A nanobody against a 14-3-3 beta-like protein

The starting design is a 121-residue nanobody that lies across the helices of its target and reaches the loop at the target's C-terminal end. The target is tyrosine 3-monooxygenase/tryptophan 5-monooxygenase activation protein, beta polypeptide like. All structures and binding outcomes here are computational predictions, and none has been measured.

Target sequence: MSESSQKELVQKAKLAEQAERYDDMAEAMKAVTEEGEELTNEERNLLSVAYKNVVGARRSSWRVVSSIEQKADSSEGKQARVKEYREKIEKELKDICNDVLVSLVLGVSSYNKNMNKQLCFC

Starting nanobody: QVQLVESGGGMVQPGGSLRLSCAASGFTDYDYYDSWVRRAPGKGPEWVSVINDDGSDISYADSVEGRFTISRDNAKNTLYLQMNSLKPEDTALYYCARLEFDDDEIIGAYWGQGTQVTVSS

Folding the sequences together gives this model.
Amino acid sequence: MSESSQKELVQKAKLAEQAERYDDMAEAMKAVTEEGEELTNEERNLLSVAYKNVVGARRSSWRVVSSIEQKADSSEGKQARVKEYREKIEKELKDICNDVLVSLVLGVSSYNKNMNKQLCFC
Amino acid sequence: QVQLVESGGGMVQPGGSLRLSCAASGFTDYDYYDSWVRRAPGKGPEWVSVINDDGSDISYADSVEGRFTISRDNAKNTLYLQMNSLKPEDTALYYCARLEFDDDEIIGAYWGQGTQVTVSS
Repeated sequence: MSESSQKELVQKAKLAEQAERYDDMAEAMKAVTEEGEELTNEERNLLSVAYKNVVGARRSSWRVVSSIEQKADSSEGKQARVKEYREKIEKELKDICNDVLVSLVLGVSSYNKNMNKQLCFC
Repeated sequence: QVQLVESGGGMVQPGGSLRLSCAASGFTDYDYYDSWVRRAPGKGPEWVSVINDDGSDISYADSVEGRFTISRDNAKNTLYLQMNSLKPEDTALYYCARLEFDDDEIIGAYWGQGTQVTVSS
């Protein structure tokens, strides 16, 4: 993958951030990590912002649907449909969390062995 | 301050078993998911397995399901991966990783240095 393509992906992520399209932002930054190069500070920040928003949205949705499920009438097929939707959100959340972890492990150079391998989302 | 340290890797014959450990220290009382991720030579990293903080939610990649078992011992702050029926394609550097949450927000992602697993005759 050329440096030009990586630059285009970073530009796409920045545009997606401005448009508040965080799923697109995360997709672009995931593609940057898949190139295998150690992330720059800017790229780490963009990755962090993208995934913070993507995960946050699913956790927020999960809480809403879980609240509805707690209050649902247990005698109706409504309970089964609400549970199914909560489970869909849970699957999305797990898939996104797996993507985050894989992307962060990718973003650390294989020669960089220091013990403080972490990314703060603060 | 926070730290994840993998251990238990080594060389093993095909069909053999290994148990990886990941000691966690310095973490506080946030919700989290712990995962195993591996990177084979010349390949990108592959997610292997995930477990939540109380062990109630576990998933595996298709390539390892039925052969690997993720578990945790919260009294020891230790994550495990029991690997059975190992194949040459399981050869990789295995990382444990933790994703922490405060309500809706990821607040930290952490990983260790990895432990090497080599499956070879």

Numbering runs sequentially along each chain, without an antibody scheme. In the nanobody's CDR3, Phe101 rests on target Val55, Arg59 and Cys97, an acidic stretch faces target Lys52, Arg59 and Arg63, and the backbone pairs with target Leu119 and Phe121. CDR1 also reaches target Arg59, CDR2 meets target Lys94, and the framework covers a hydrophobic patch around target Val105. Each design is compared with the baseline, the best design up to that point.

The first design changes serine 59 to tyrosine and aspartate 103 to glutamine, and the predicted effect is strongly negative. In the baseline, Ser59 hydrogen-bonds to target Lys94, and Asp103 makes a backbone hydrogen bond to target Arg59. The variant cannot be placed reliably, so neither the added bulk nor the lost charge can be singled out.

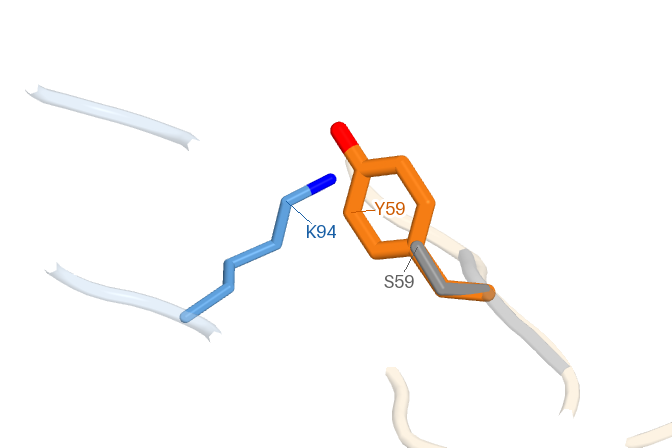
Serine 59 to tyrosine is overlaid on the baseline pose beside target Lys94, with the old side chain gray, the new one orange and the target blue. The close-ups each come from a single predicted structure, whose polar contacts are dashed; the description keeps to bonds found in a majority of the models.

Pairing aspartate 103 to glutamine with alanine 109 to tyrosine has a negative predicted effect. Binder Ala109 normally bonds backbone to backbone with target Leu119, but again the new pose is uncertain. Gln103 is common to both setbacks, which casts suspicion on it without isolating it.

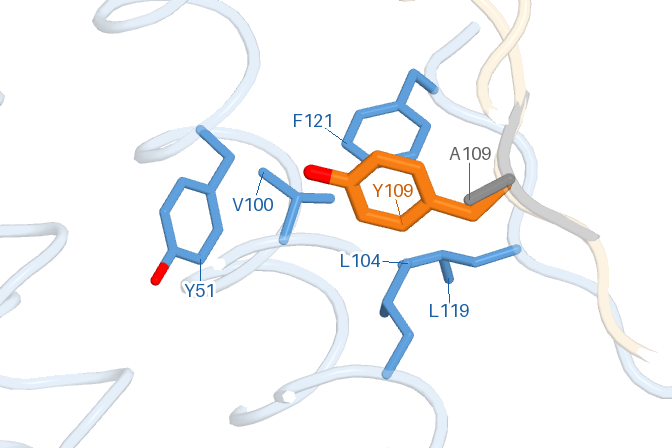
Alanine 109 to tyrosine is overlaid on the baseline pose, near target Tyr51, Val100, Leu104, Leu119 and Phe121.

For glutamate 105 to aspartate, the predicted effect is positive. Binder Glu105 lies against target Lys52 in a salt bridge, whereas aspartate, one methylene shorter, hardly reaches that lysine. The contacts do not explain the gain. Asp105 enters the baseline.

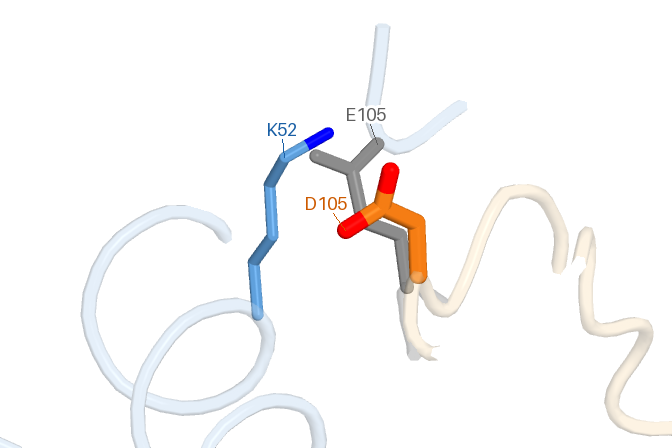
Glutamate 105 to aspartate is shown with target Lys52.

Changing isoleucine 106 to glutamate and isoleucine 107 to tyrosine is predicted to be about neutral. Binder Ile106 touches target Lys52, Val55 and Phe121, while Glu106 keeps only the lysine, now with a salt bridge. Tyr107 trades a backbone bond with target Phe121 for packing against target Tyr51, Lys52 and Val100. Gains and losses may cancel, and the baseline stands.

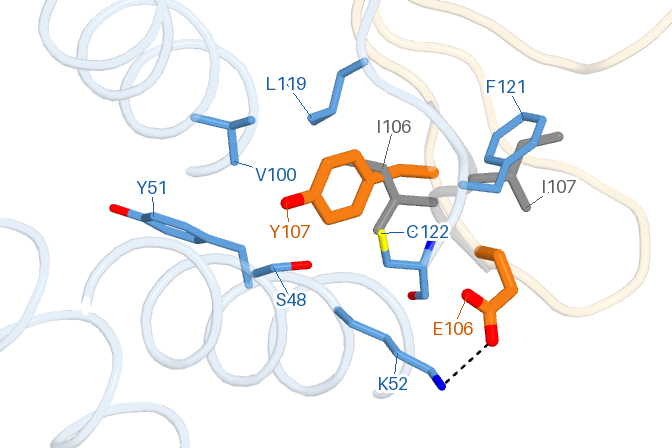
Isoleucine 106 to glutamate and isoleucine 107 to tyrosine appear with target residues including Tyr51, Lys52, Val100 and Phe121.

Glycine 108 to threonine also has a roughly neutral predicted effect. The glycine grazes target Leu119 and Phe121; the threonine settles against target Gln118 as the pose shifts. Binder Asp105 gains a salt bridge to target Arg59, but binder Asp104 loses its packing on target Arg59 and Ser60. This looks like an even exchange, and the change is not kept.

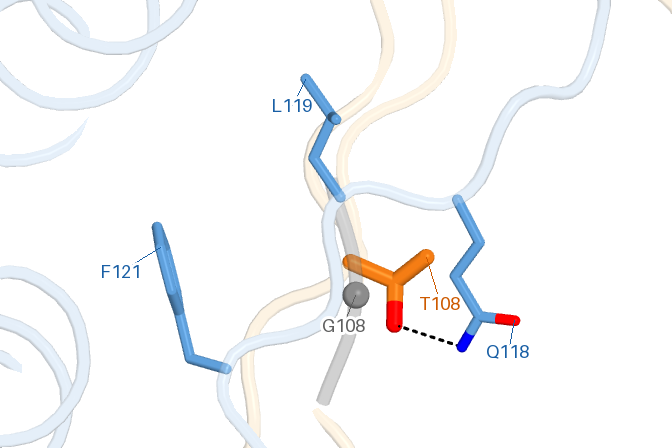
Glycine 108 to threonine is shown with target Gln118, Leu119 and Phe121.

With aspartate 57 to glutamate and isoleucine 106 to tyrosine, the predicted effect is strongly negative. Binder Asp57 had formed a salt bridge with target Lys94, and Ile106 had sat among target Lys52, Val55 and Phe121. Both replacements are larger, so crowding is plausible, but there is no trustworthy pose to confirm it.

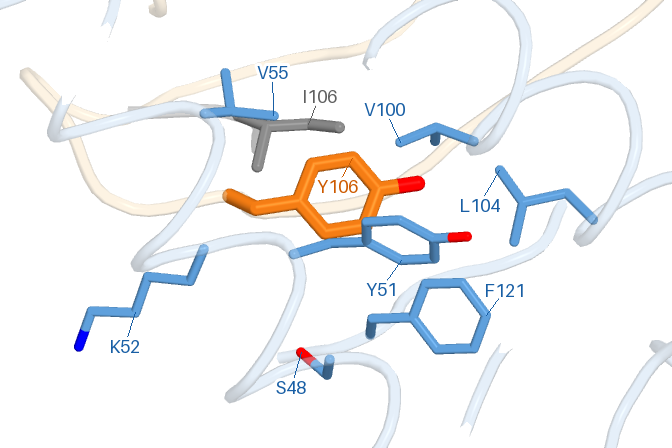
Isoleucine 106 to tyrosine appears among target residues including Tyr51, Lys52, Val55 and Phe121.

Phenylalanine 101 to aspartate, on its own, gives a strongly negative predicted effect. The binder's ring had covered target Val55, Arg59 and Cys97, and without it no convincing pose emerges. Although an arginine is nearby, a small carboxylate probably cannot replace that nonpolar surface and is costly to bury.

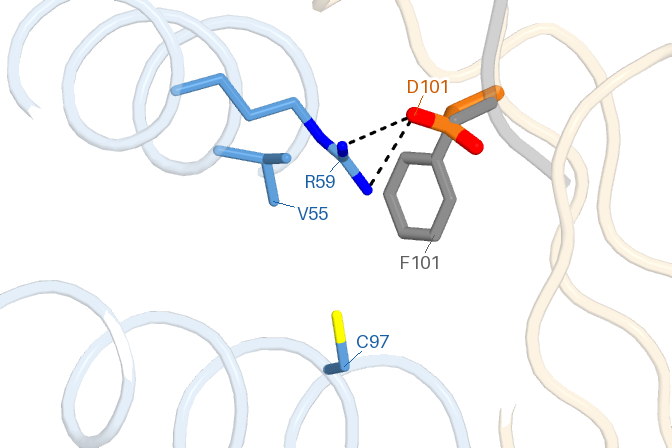
Phenylalanine 101 to aspartate is shown with target Val55, Arg59 and Cys97.

The next design combines isoleucine 106 to asparagine with glycine 108 to threonine, and the predicted effect is positive. Asn106 exchanges the isoleucine's packing for a hydrogen bond to target Lys52, while Thr108 leans on target Cys120. The pose shifts, bringing binder Tyr95 against target Met115. Since Thr108 alone was neutral, the benefit probably comes from the compact, polar asparagine or from the pair together. Both are carried forward.

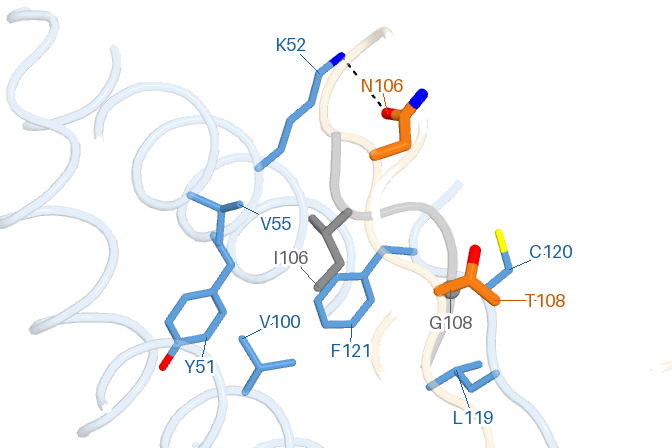
Isoleucine 106 to asparagine and glycine 108 to threonine appear with target residues including Lys52, Val55, Cys120 and Phe121.

Aspartate 53 to lysine together with isoleucine 58 to threonine has a positive predicted effect. Binder position 53 has no persistent contact before or after. Ile58 only brushes target Lys94, whereas Thr58 makes a backbone hydrogen bond to it. CDR2 may sit better as a result, though the two contributions cannot be separated. Both changes join the baseline.

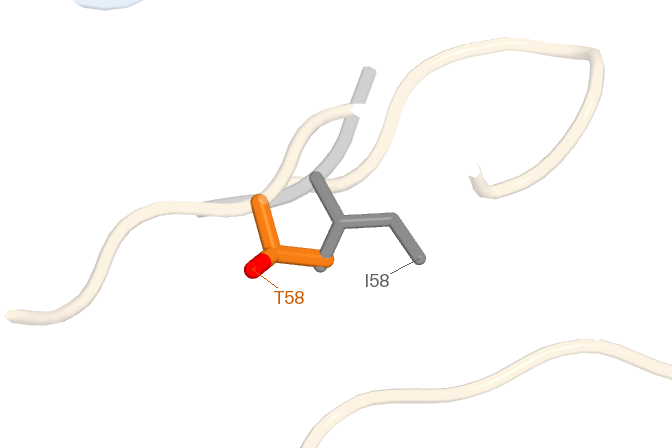
Isoleucine 58 to threonine is shown with no target residue near enough to draw.

When the changes are phenylalanine 101 to tyrosine and aspartate 104 to glutamate, the predicted effect is negative. Either ring lies on target Val55 and Arg59, and either acid scarcely meets target Lys52. These contacts leave the loss unexplained.

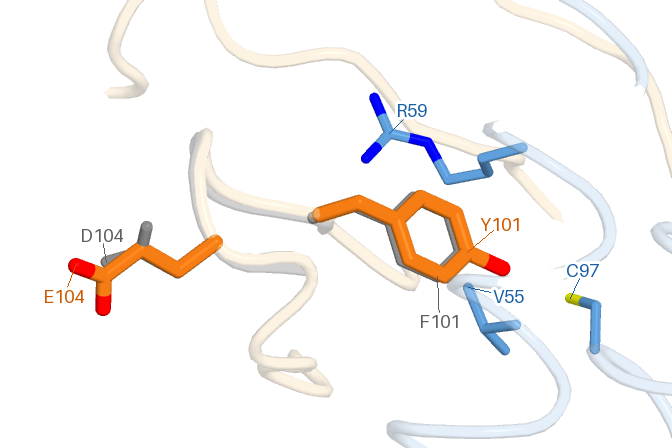
Phenylalanine 101 to tyrosine and aspartate 104 to glutamate appear with target Val55, Arg59 and Cys97.

The predicted effect of tyrosine 33 to arginine is strongly negative. In the baseline, this CDR1 ring lies against target Leu93, Lys94 and Cys97, but the arginine finds no stable partner. Target Lys94 also loses its packing with binder Asp57 and its bond to binder Thr58. A flexible cation is probably a poor substitute for a ring on a largely nonpolar patch beside a lysine.

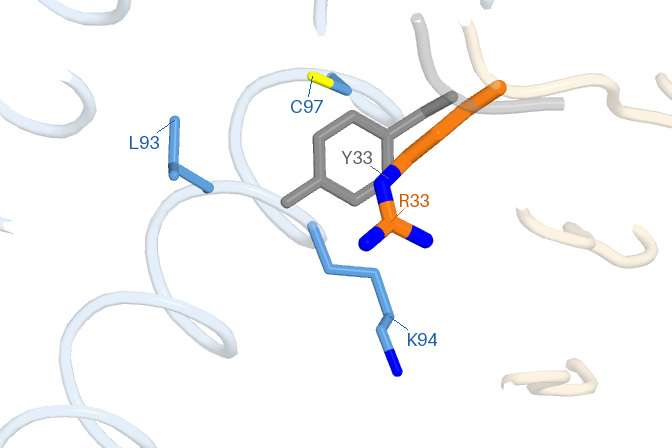
Tyrosine 33 to arginine is shown with target Leu93, Lys94 and Cys97.

Tyrosine 33 to methionine with aspartate 105 to serine gives a negative predicted effect. Met33 holds on to target Lys94 and Cys97 but misses Leu93. Ser105 offers target Arg59 a hydrogen bond in place of a salt bridge and no longer rests on target Gly56. Each replacement preserves only part of the old interaction, and either could account for the decline.

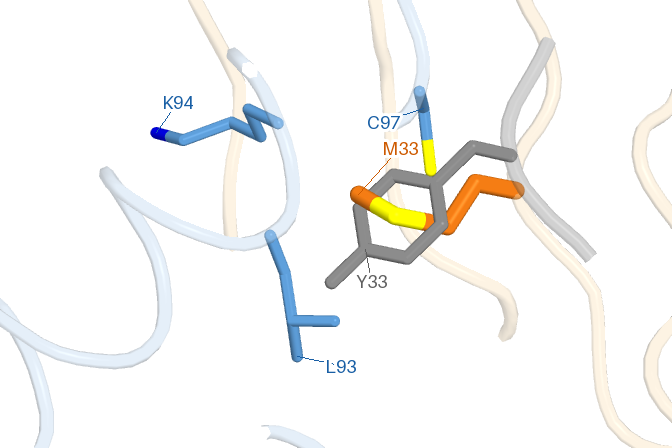
Tyrosine 33 to methionine is shown with target Leu93, Lys94 and Cys97.

For aspartate 57 to serine plus isoleucine 107 to alanine, the predicted effect is strongly negative. Ser57 reduces the salt bridge with target Lys94 to a hydrogen bond, although it removes a close approach of like charges at target Glu90. Ala107 retains the backbone bond and packing with target Phe121 but gives up target Tyr51 and Val55. Lost charge pairing and lost hydrophobic cover may both contribute.

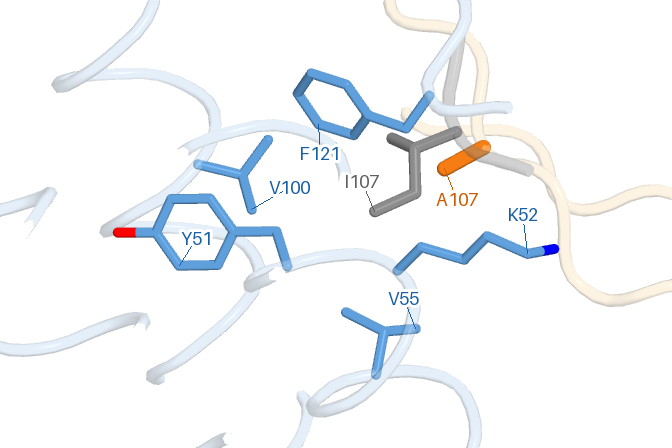
Isoleucine 107 to alanine appears with target Tyr51, Lys52, Val55, Val100 and Phe121.

Changing alanine 109 to arginine and tyrosine 110 to phenylalanine has a negative predicted effect. The nanobody adopts a different pose, with Arg109 forming a salt bridge to target Glu38 and contacting target Val105, Val108 and Ser109. Its backbone bond to target Leu119 is gone, and Phe110 lacks the tyrosine's contact with target Gln118. The new arrangement apparently does not repay the loss of the old one.

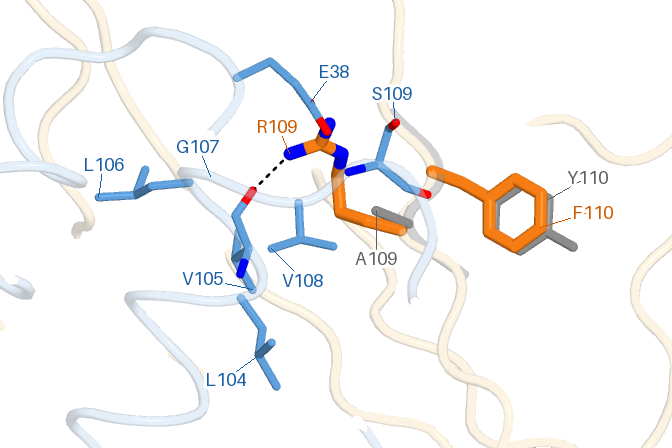
Alanine 109 to arginine and tyrosine 110 to phenylalanine appear with the old binder overlaid on the new pose, near target residues including Glu38, Val105, Val108 and Ser109.

Serine 59 to tyrosine, this time alone, has a negative predicted effect. Binder Ser59 rests on target Lys94; the tyrosine keeps that contact and adds packing and a hydrogen bond with target Lys91. Nothing in those contacts accounts for the decline, a reminder that added interactions need not improve a design.

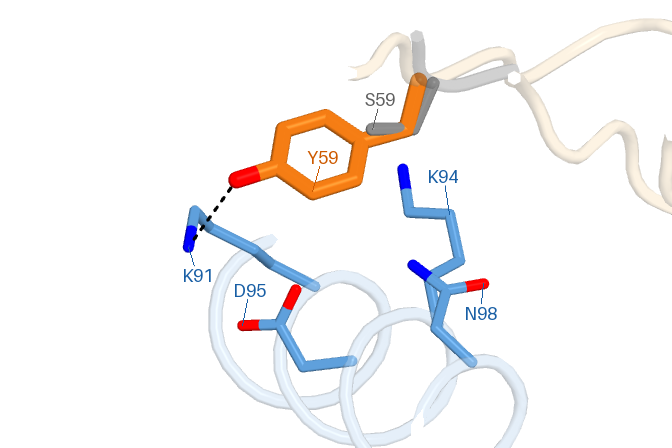
Serine 59 to tyrosine is shown with target Lys91, Lys94, Asp95 and Asn98.

The best design overall carries aspartate 53 to lysine, isoleucine 58 to threonine, glutamate 105 to aspartate, isoleucine 106 to asparagine and glycine 108 to threonine. Relative to the start, their predicted effect is strongly positive, with moderate confidence in the modelled interface.

Final nanobody: QVQLVESGGGMVQPGGSLRLSCAASGFTDYDYYDSWVRRAPGKGPEWVSVINKDGSDTSYADSVEGRFTISRDNAKNTLYLQMNSLKPEDTALYYCARLEFDDDDNITAYWGQGTQVTVSS

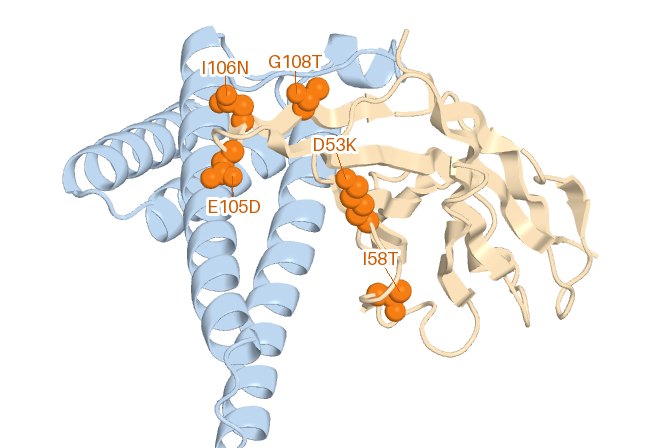
The whole final complex shows the target in pale blue, the binder in pale orange and the side chains that differ from the start as orange spheres.

Against this target, the predictions favor a hydrophobic center with compact polar residues around it. The binder's Tyr33 covers target Leu93 and Cys97, its Phe101 covers target Val55 and Arg59, and its Ile107 spans target Tyr51, Val55 and Phe121. Binder Leu99 and Trp111, never varied, extend that surface over target Leu101 and Val105. At the edges, the favored arrangement has short acids at binder positions 57 and 105 facing target Lys94 and Arg59, Asn106 bonding to target Lys52, and backbone bonds from binder Thr58, Ile107 and Ala109 to target Lys94, Phe121 and Leu119, respectively.

The predictions most clearly disfavor replacing the binder's rings at 33 and 101 with the charged residues tried, and they also count against tyrosine at 59. With less certainty, because the changes came in pairs, they argue against removing the binder's acids at 57, 103 and 105, trimming 107 to alanine, or putting a bulky side chain at 106 or 109.